The residue that stands out at this site is a lysine on the target. It sits in a strand, with a glycine on one side and a phenylalanine on the other, and a loop carrying an exposed aspartate leads into that strand. A binder here therefore meets a positive charge, a negative charge and an aromatic ring within a few residues, and beside them a helix face with small residues such as alanine and glycine. The target is a YezG family immunity protein from Oceanospirillales, possibly one domain of a longer protein. The binder is a nanobody, numbered sequentially along the chain shown.

Target sequence: MDKTIDEVYASIGQQIAGAIKDYWSEAWLFVEFFEDAANFKGEYDSDSERKHYEVPDDVFDDFDVLYEITTEGGSNRWNRAKFTLYPDGKFNIDFQWDQALADEIAANS
Starting nanobody: QVQLQESGGGLVQAGGSLRLSCTTSGLTFLIIVLSWFRQAPGEEREFVGAINLLLDRTDYADSVKGRFTISRDNAKNTFYLQMNSLKTEDTAVYYCAADRLKPTDDPDDPDYWGQGTQVTVSS

Co-folded model of the target and the binder:
């Protein structure tokens, strides 16, 4: 039932790779979390050209789980993430608190 | 729970061919690279070739390129190393390995290894 963080990362990485039909040298998933919504944007490089891919719906569920895991301690909230995938099976993930995004959300709620 | 078992090693004359098999169990969606390595006595283990499941492509060390081929049979949970035009320099213990999707700061070495199978190429 509960995925480990490694299982979540593997699911995200494989769904990114599966969504890209081209040869690619580096792929990204950019995430913005709002209180009750999220934006996902997929990009990749192919032959020095930056392209977009359609982010699979299952990634949304993976990021809900990831948010729960990474914020369970309560001290390190984030509202932006960047997942970087390399073709050799390596990845990085960067989490960010963007205060401007948080202020915009608060002003519109 | 990932387990790998090599088979198919043996003695073969130079110029001959041999096919190694790696039977896998417990492979989950976590595993994205399946590979072959080899080690001669007193030497470091060296990369032979791999299949990358993210790109569905193979890659080979220069020393075996054009002579060795990796293939898979997913129905049998097995991947293969077809070795042609064998040379005495190919004599080694051959290992199959598997690796998961992992962070860039983790070691490059595969997480899971088989026990090895001896290949001996005589002149």
């Amino acid at each position: 039932m509960d995925k480990t963080i490694d299982e979540v990362y593997a699911s995200i990485g494989q769904q990114i790779a599966g969504a890209i039909k081209d040869y690619w040298s580096e792929a990204w998933l950019f995430v913005e979390f709002f209180e009750d919504a999220a934006n996902f944007k997929g990009e990749y490089d192919s032959d020095s050209e930056r392209k977009h891919y359609e982010v699979p719906d299952d990634v949304f569920d993976d990021f809900d789980v990831l948010y729960e895991i990474t914020t369970e301690g309560g001290s390190n909230r984030w509202n932006r993430a960047k997942f970087t995938l390399y073709p050799d099976g390596k990845f990085n993930i960067d989490f960010q608190w963007d205060q401007a995004l948080a202020d915009e959300i608060a002003a519109n709620s | 729970q990932v387990q790998l078992q090599e088979s198919g090693g043996g003695l073969v004359q130079a110029g001959g061919s041999l096919r190694l098999s790696c039977t896998t169990s417990g492979l989950t969606f976590l595993i994205i690279v399946l590979s072959w390595f080899r080690q001669a006595p007193g030497e470091e283990r060296e990369f032979v070739g791999a299949i990358n499941l993210l790109l569905d492509r193979t890659d080979y060390a220069d020393s075996v390129k054009g002579r060795f081929t990796i293939s898979r049979d997913n129905a049998k949970n097995t991947f293969y190393l077809q070795m042609n035009s064998l040379k005495t320099e190919d004599t080694a213990v051959y290992y199959c390995a598997a690796d998961r999707l992992k962070p860039t700061d983790d070691p490059d070495d595969p997480d899971y290894w088989g026990q090895g199978t001896q290949v001996t190429v005589s002149s």

All structures here are computed, and each effect comes from comparing how a structure prediction model scores the interfaces; nothing is measured.

The lysine is target Lys90. In the starting design, the binder's CDR3 runs along target residues Gly89 to Asn92, CDR1 sits mostly on the helix around target Glu7 to Gln14, and CDR2 covers the loop residues Tyr23, Trp24 and Pro87. This design is the first template.

The first variant combines P103G and T104I, both in CDR3. Pro103 packs on target Phe91, while Thr104 touches target Tyr86, Lys90 and Asn92, hydrogen-bonds to Asn92 and pairs backbone to backbone with Phe91. The variant is predicted to destabilize the complex by a large margin, so the template stays. The model places neither new residue with confidence. One likely factor is that isoleucine cannot replace threonine's polar side-chain bond to Asn92, though the glycine may matter as much.

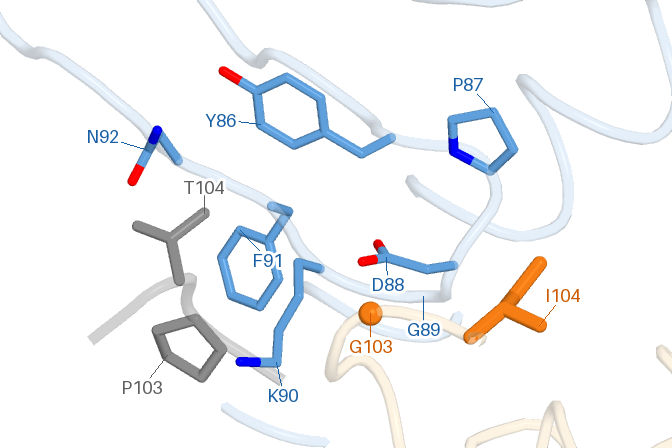
Close-up of P103G and T104I laid onto the earlier design's pose, near target Lys90, Phe91 and Asn92, with the old side chains gray, the new ones orange and the target's residues blue. Throughout, dashed lines are the polar contacts of just the one model drawn; the text goes by what most predictions agree on, which may be fewer bonds.

The next variant moves to CDR2 with L54D and R57L. Leu54 packs on target Gln14 and Ala17 of the helix; Arg57 lies against target Tyr23. Together these substitutions are predicted to destabilize the complex, again by a large margin, and the template is unchanged. No reliable new contacts can be read. Aspartate puts a charge where leucine had an apolar contact with Ala17, which probably costs something, but the pair cannot be separated.

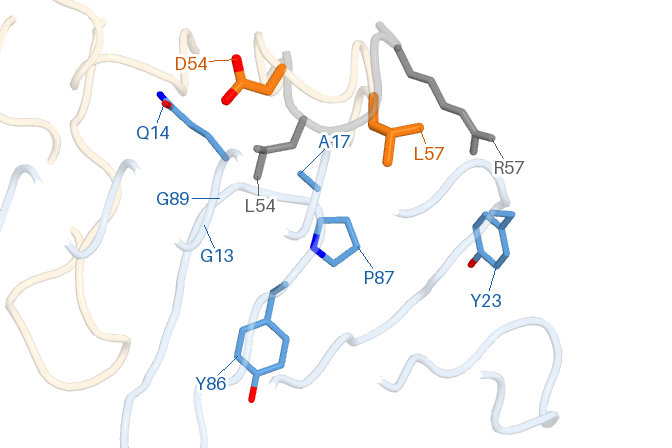
Close-up of L54D and R57L, with target Gln14, Ala17 and Tyr23 among the residues drawn.

R57Y is now paired with R100N. Arg57 still packs on target Tyr23, and Arg100 in CDR3 makes only slight contact with target Gly89. A large destabilization of the complex is predicted, and the template is kept. The new side chains have no trustworthy placement. Both substitutions remove a positive charge, yet neither arginine has a charged partner in the template, so the contacts leave this result largely unexplained.

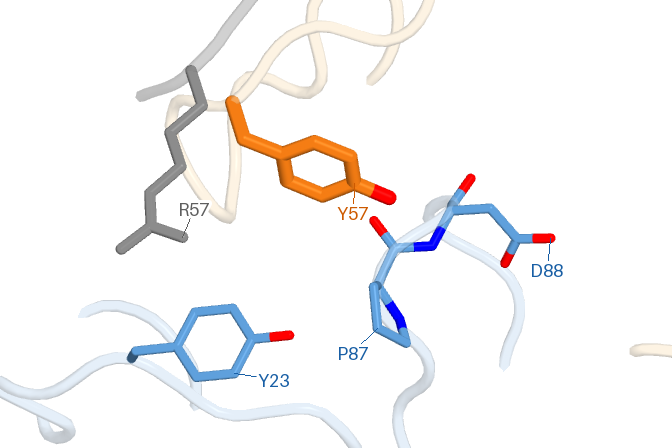
Close-up of R57Y, with target Tyr23, Pro87 and Asp88 drawn.

Here F29Y in CDR1 comes with P107Y in CDR3. Phe29 packs on target Glu7, Ala10, Ser11 and Gln14, and its backbone hydrogen-bonds to Gln14. Pro107 has no steady target contact. This variant, too, is predicted to destabilize the complex strongly, and it is not carried forward. With no dependable pose for either tyrosine, the reason stays tentative: the hydroxyl at position 29 may be poorly suited to a spot that phenylalanine fills with a purely apolar ring.

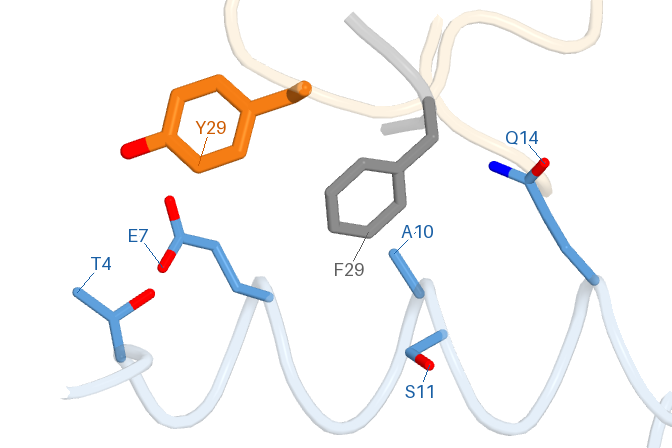
Close-up of F29Y laid onto the earlier design's pose, near target Glu7, Ala10, Ser11 and Gln14.

Two neighbours in CDR3 change next, L101I and K102L. Leu101 packs on target Gly13 and Phe91. Lys102 packs on target Lys90 while its backbone pairs with Gly89 and Phe91. The variant is predicted to destabilize the complex by a wide margin, leaving the template in place. The model gives no firm position for the new residues. Since leucine and isoleucine are equal in size and both apolar, any penalty at 101 would have to come from shape, and the data don't show which substitution matters more.

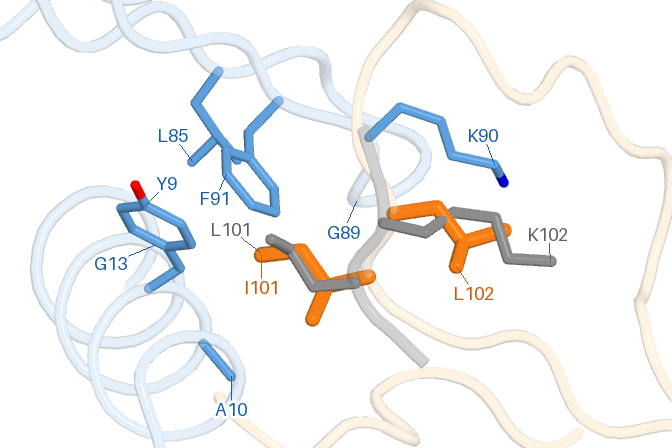
Close-up of L101I and K102L, with target Gly13, Gly89, Lys90 and Phe91 among the residues drawn.

F29Y returns, this time alongside K102G. Phe29 has its contacts with the target helix, and Lys102 its backbone pairing with target Gly89 and Phe91 plus packing on Lys90. The prediction is a large destabilization of the complex, so the template stands. Contacts after the change can't be trusted. Glycine has no side chain to rest on Lys90 and adds flexibility to a stretch held by backbone bonds, which plausibly hurts, but the tyrosine is present too.

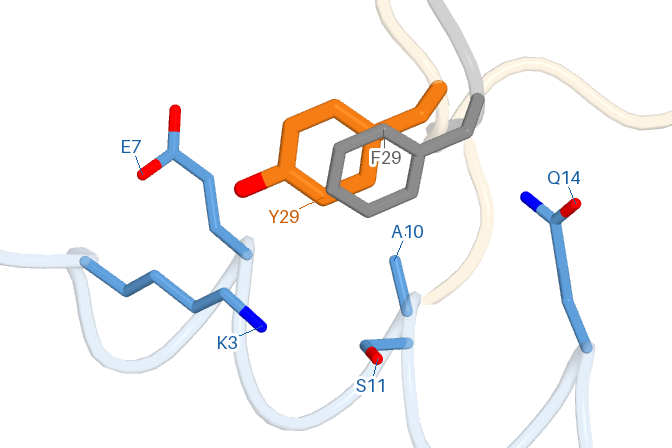
Close-up of F29Y laid onto the earlier design's pose, with target Glu7, Ala10, Ser11 and Gln14 among the residues drawn.

Another CDR3 pair is L101F with T104G. Leu101 touches target Gly13 and Phe91; Thr104 packs on target Tyr86, Lys90 and Asn92, bonds to Asn92 and pairs through its backbone with Phe91. The complex is predicted to be destabilized, and heavily, so the variant is dropped. No clear interface emerges for either new residue. Glycine's added flexibility at 104 is a possible cause, with the effect of the phenylalanine still unknown from this variant alone.

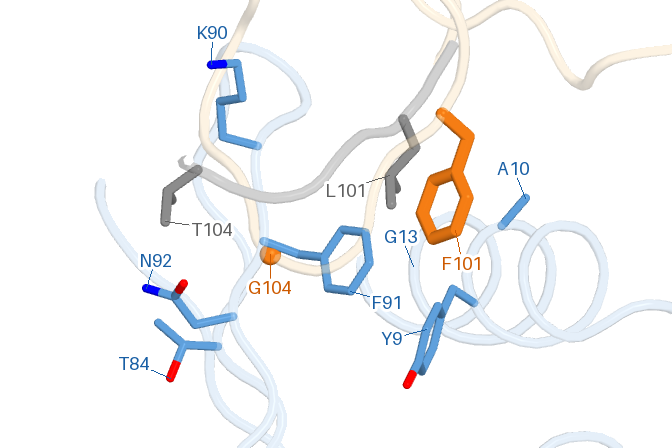
Close-up of L101F and T104G laid onto the earlier design's pose, with target Gly13, Lys90, Phe91 and Asn92 among the residues drawn.

In R100L plus L101Y, the first residue only grazes target Gly89, and the second packs on target Gly13 and Phe91. This variant is predicted to destabilize the complex to a large degree; the template does not move. The new side chains cannot be placed with confidence. Tyrosine brings a polar hydroxyl into a largely apolar contact, a reasonable suspect, though the loss of Arg100's charge can't be excluded.

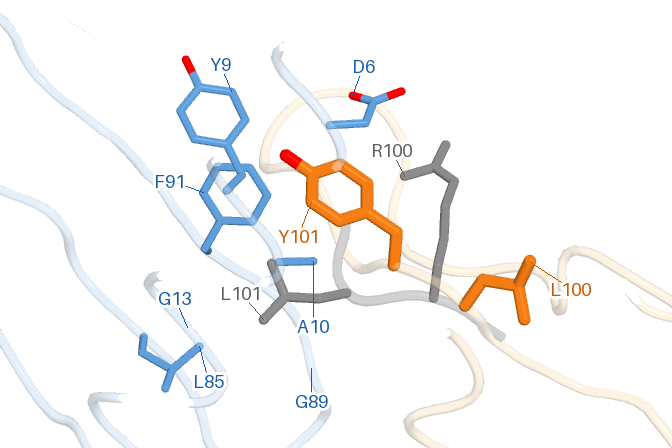
Close-up of R100L and L101Y laid onto the earlier design's pose, with target Asp6, Gly13 and Phe91 among the residues drawn.

L55N joins L101I in the following variant. Leu55 in CDR2 packs on target Trp24 and Pro87, and Leu101 on target Gly13 and Phe91. The pair is predicted to destabilize the complex, plainly but not among the largest losses, and the template remains. Neither residue has a pose worth interpreting. Asparagine is polar where leucine met an aromatic ring and a proline, so weaker apolar contact at 55 is a fair inference.

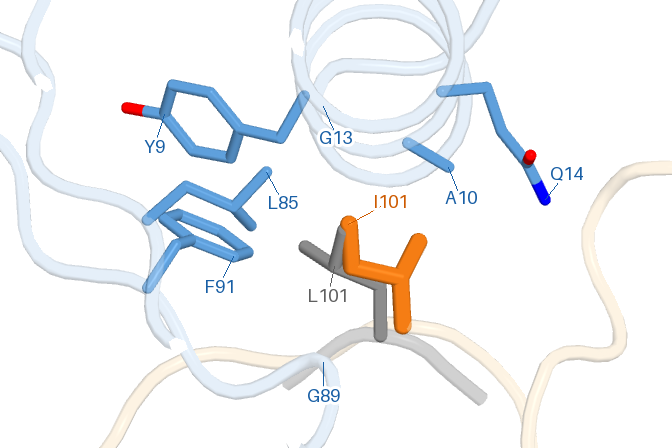
Close-up of L101I, with target Gly13, Gly89 and Phe91 among the residues drawn.

Next come L30D in CDR1 and L55F in CDR2. Leu30 packs on target Glu7, and Leu55 on target Trp24 and Pro87. Predicted to destabilize the complex by a large margin, the variant is set aside. The modelled contacts are too uncertain to read. Aspartate next to Glu7 would put two negative charges close together, a likely source of repulsion; whether phenylalanine suits position 55 can't be judged from this combination.

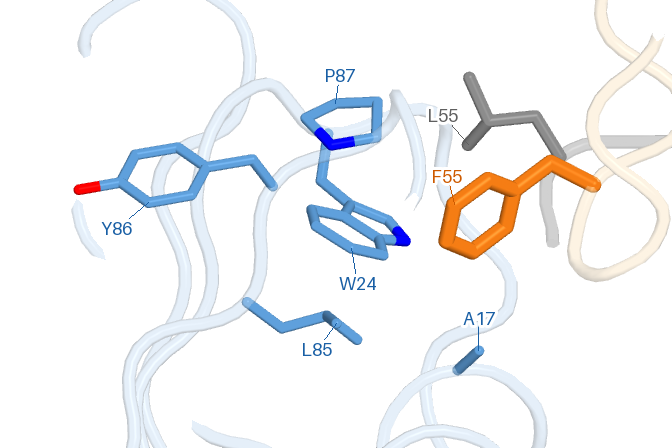
Close-up of L55F, with target Trp24 and Pro87 among the residues drawn.

I32V and L54R change CDR1 and CDR2 together. Ile32 packs on target Gly89, Leu54 on target Gln14 and Ala17. The outcome is a strongly destabilized complex, as predicted, and the template is retained. There is no settled pose for the new residues. The valine is a small change in size, whereas arginine brings length and charge to an apolar contact, so the arginine looks the likelier problem, without proof.

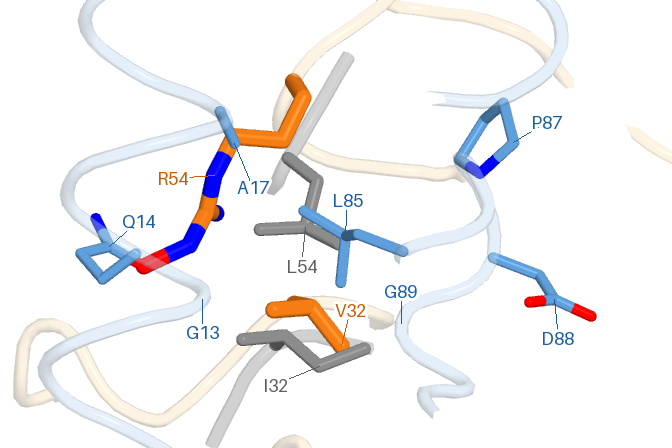
Close-up of I32V and L54R, with target Gln14, Ala17 and Gly89 among the residues drawn.

L101F comes back, now with T104A. Leu101 packs on target Gly13 and Phe91, while Thr104 has its side-chain bond to target Asn92, its packing on Tyr86, Lys90 and Asn92, and its backbone pairing with Phe91. This variant is predicted to stabilize the complex, and it becomes the new template. Phe101 now packs on target Tyr9, Ala10, Gly13, Phe83, Leu85, Gly89 and Phe91. Ala104 keeps Tyr86 and the backbone pairing but loses the bond to Asn92, and Lys102 loses its backbone bond to Gly89. The larger aromatic side chain probably accounts for the wider apolar contact. Set against the earlier L101F and T104G pair, made on the same template, the comparison isolates position 104: beside Phe101, alanine is predicted to be far better than glycine.

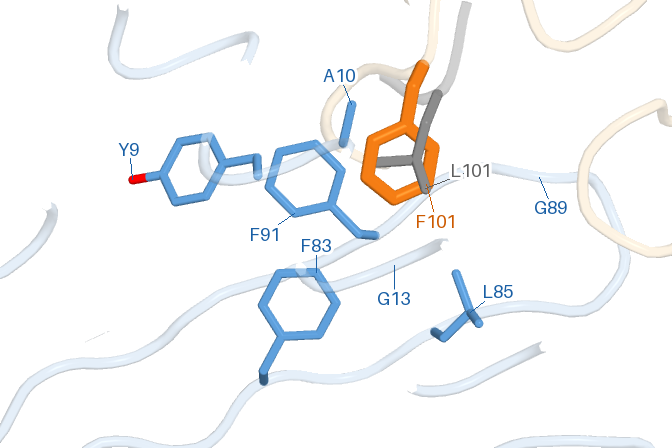
Close-up of L101F, with target Tyr9, Ala10, Gly13, Phe83, Leu85, Gly89 and Phe91 drawn.

On this template, L54R is tried with R100S. Leu54 now packs on target Gly13, Gln14, Ala17 and Leu85; Arg100 has no steady target contact. The variant is predicted to destabilize the complex by a large margin and is not kept. The new contacts are undefined. As before, a charged side chain seems a poor match for the apolar surface around Ala17 and Leu85, and R100S remains a confounder.

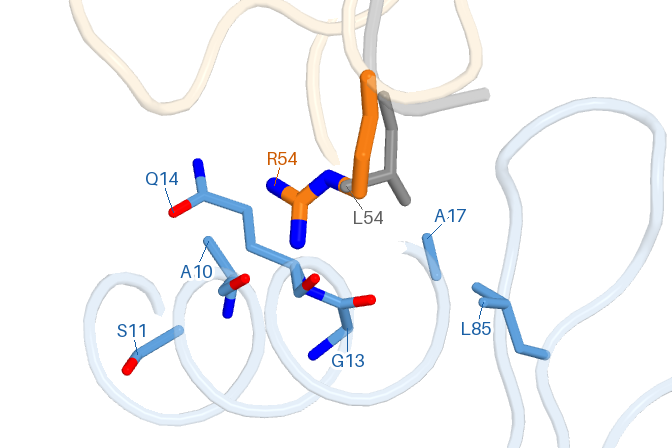
Close-up of L54R laid onto the earlier design's pose, with target Gly13, Gln14, Ala17 and Leu85 among the residues drawn.

N52S in CDR2 is combined with D99R in CDR3. In the template, Asn52 makes only light contact with target Pro87, Asp88 and Gly89, and Asp99 has no steady contact. The pair is predicted to stabilize the complex and is carried forward. Ser52 hydrogen-bonds to the backbone of Pro87. Arg99 bonds to the backbone of Asp88 and packs on Lys90, despite the like charge there. Elsewhere, Ile32 packs on Gly89, Arg100 forms a salt bridge with target Asp6, and Lys102 regains its backbone bond to Gly89. The new polar bonds are a plausible reason, but the two substitutions share the credit.

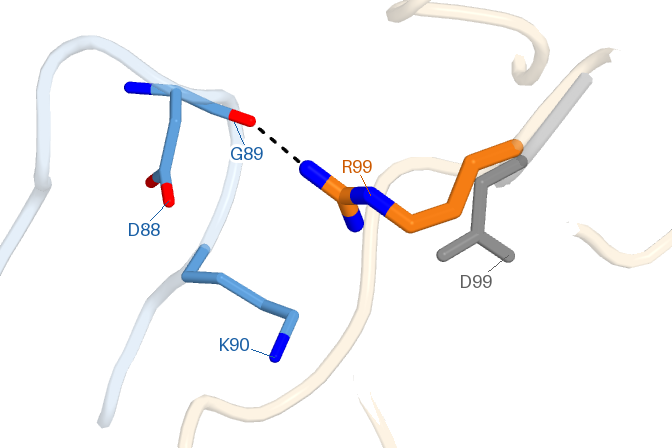
Close-up of D99R, with target Asp88, Gly89 and Lys90 drawn.

The CDR1 neighbours I32A and V33I follow. Ile32 packs on target Gly89, and Val33 lightly touches target Asp88. Together they are predicted to stabilize the complex, so this variant takes over as the template. Ala32 keeps only faint contact with Asp88 and Gly89, while Ile33 packs on Asp88. Leu54 gains Trp24 and Pro87 but gives up Gln14, Leu55 gains Tyr23, and Phe101 loses Tyr9 and Phe83. The smaller residue at 32 and the larger one at 33 may let CDR2 settle more fully on the loop, though this is only an inference.

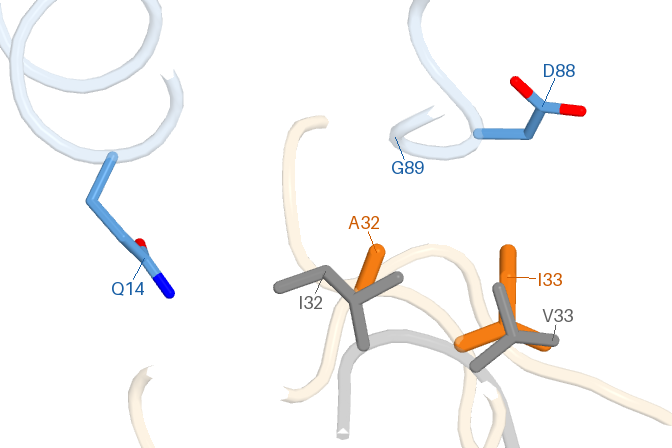
Close-up of I32A and V33I, with target Gln14, Asp88 and Gly89 drawn.

F29L is paired with R99Q. Phe29 packs on target Glu7 and Ala10 with a backbone bond to Gln14; Arg99 bonds to the backbone of Asp88, forms a salt bridge with that residue and packs on Lys90. The variant is predicted neither to stabilize nor to destabilize the complex appreciably, and the template is kept. Leu29 preserves all of Phe29's listed contacts, consistent with both being apolar. Gln99 keeps the bond to Asp88's backbone but loses the salt bridge and the Lys90 packing, with no clear net cost for the pair.

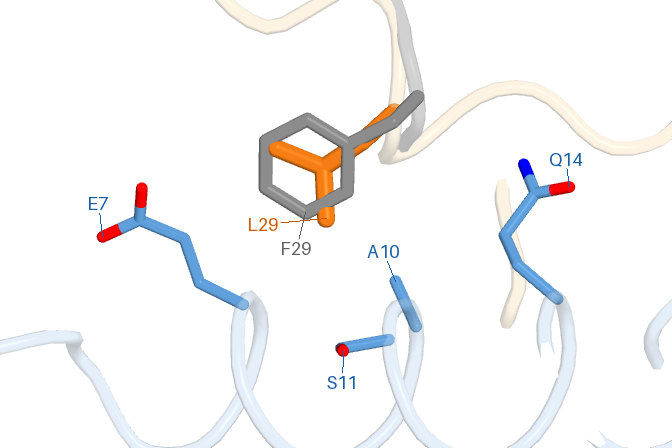
Close-up of F29L, with target Glu7, Ala10, Ser11 and Gln14 drawn.

The best design overall is the template carrying L101F, T104A, N52S, D99R, I32A and V33I. Compared with the starting nanobody, it is predicted to stabilize the complex by a large margin.

Final nanobody: QVQLQESGGGLVQAGGSLRLSCTTSGLTFLIAILSWFRQAPGEEREFVGAISLLLDRTDYADSVKGRFTISRDNAKNTFYLQMNSLKTEDTAVYYCAARRFKPADDPDDPDYWGQGTQVTVSS

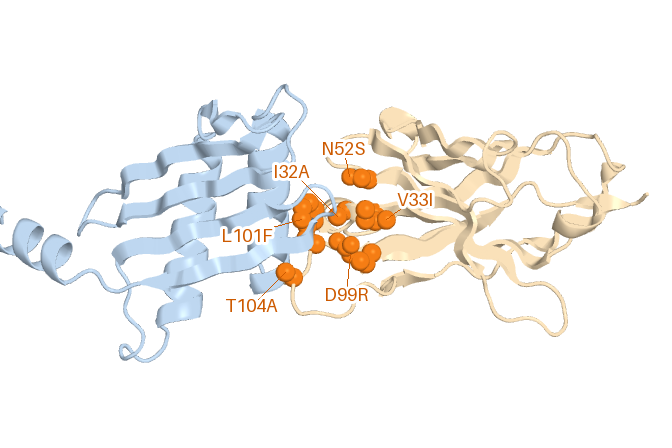
The whole final complex, with the target pale blue, the binder pale orange and the side chains that differ from the start shown as orange spheres.

For this target, the predictions favor an apolar centre with polar contacts around it. Position 101 carries much of the interface: phenylalanine reaches target Ala10, Gly13, Leu85 and Phe91, and is favored when alanine sits at 104. Isoleucine and tyrosine at 101 appear only in losing pairs. At 104, alanine is clearly preferred to glycine beside Phe101, and the backbone pairing with Phe91 is worth preserving. Lys102 is best left alone, as both leucine and glycine there come with large predicted losses, if never in isolation.

In CDR2, positions 54 and 55 call for apolar side chains against Ala17, Trp24, Leu85 and Pro87. Charge at 54 loses in every variant tried, always with a partner substitution. Leu55 and Arg57 have no successful replacement here, but none was tested alone. A small polar residue at 52, such as serine, can bond to the backbone of Pro87. In CDR1, position 29 wants an apolar side chain: leucine appears tolerated, while tyrosine falls in losing pairs. Alanine at 32 with isoleucine at 33 is favored as a pair, and an acid at 30, facing Glu7, is best avoided.

Around the charged pair, arginine at 99 can engage Asp88, though glutamine with F29L does about as well, so the salt bridge looks helpful rather than essential. Binder Asp108 keeps its salt bridge with Lys90 from the starting design to the final one, which makes it a sensible residue to retain.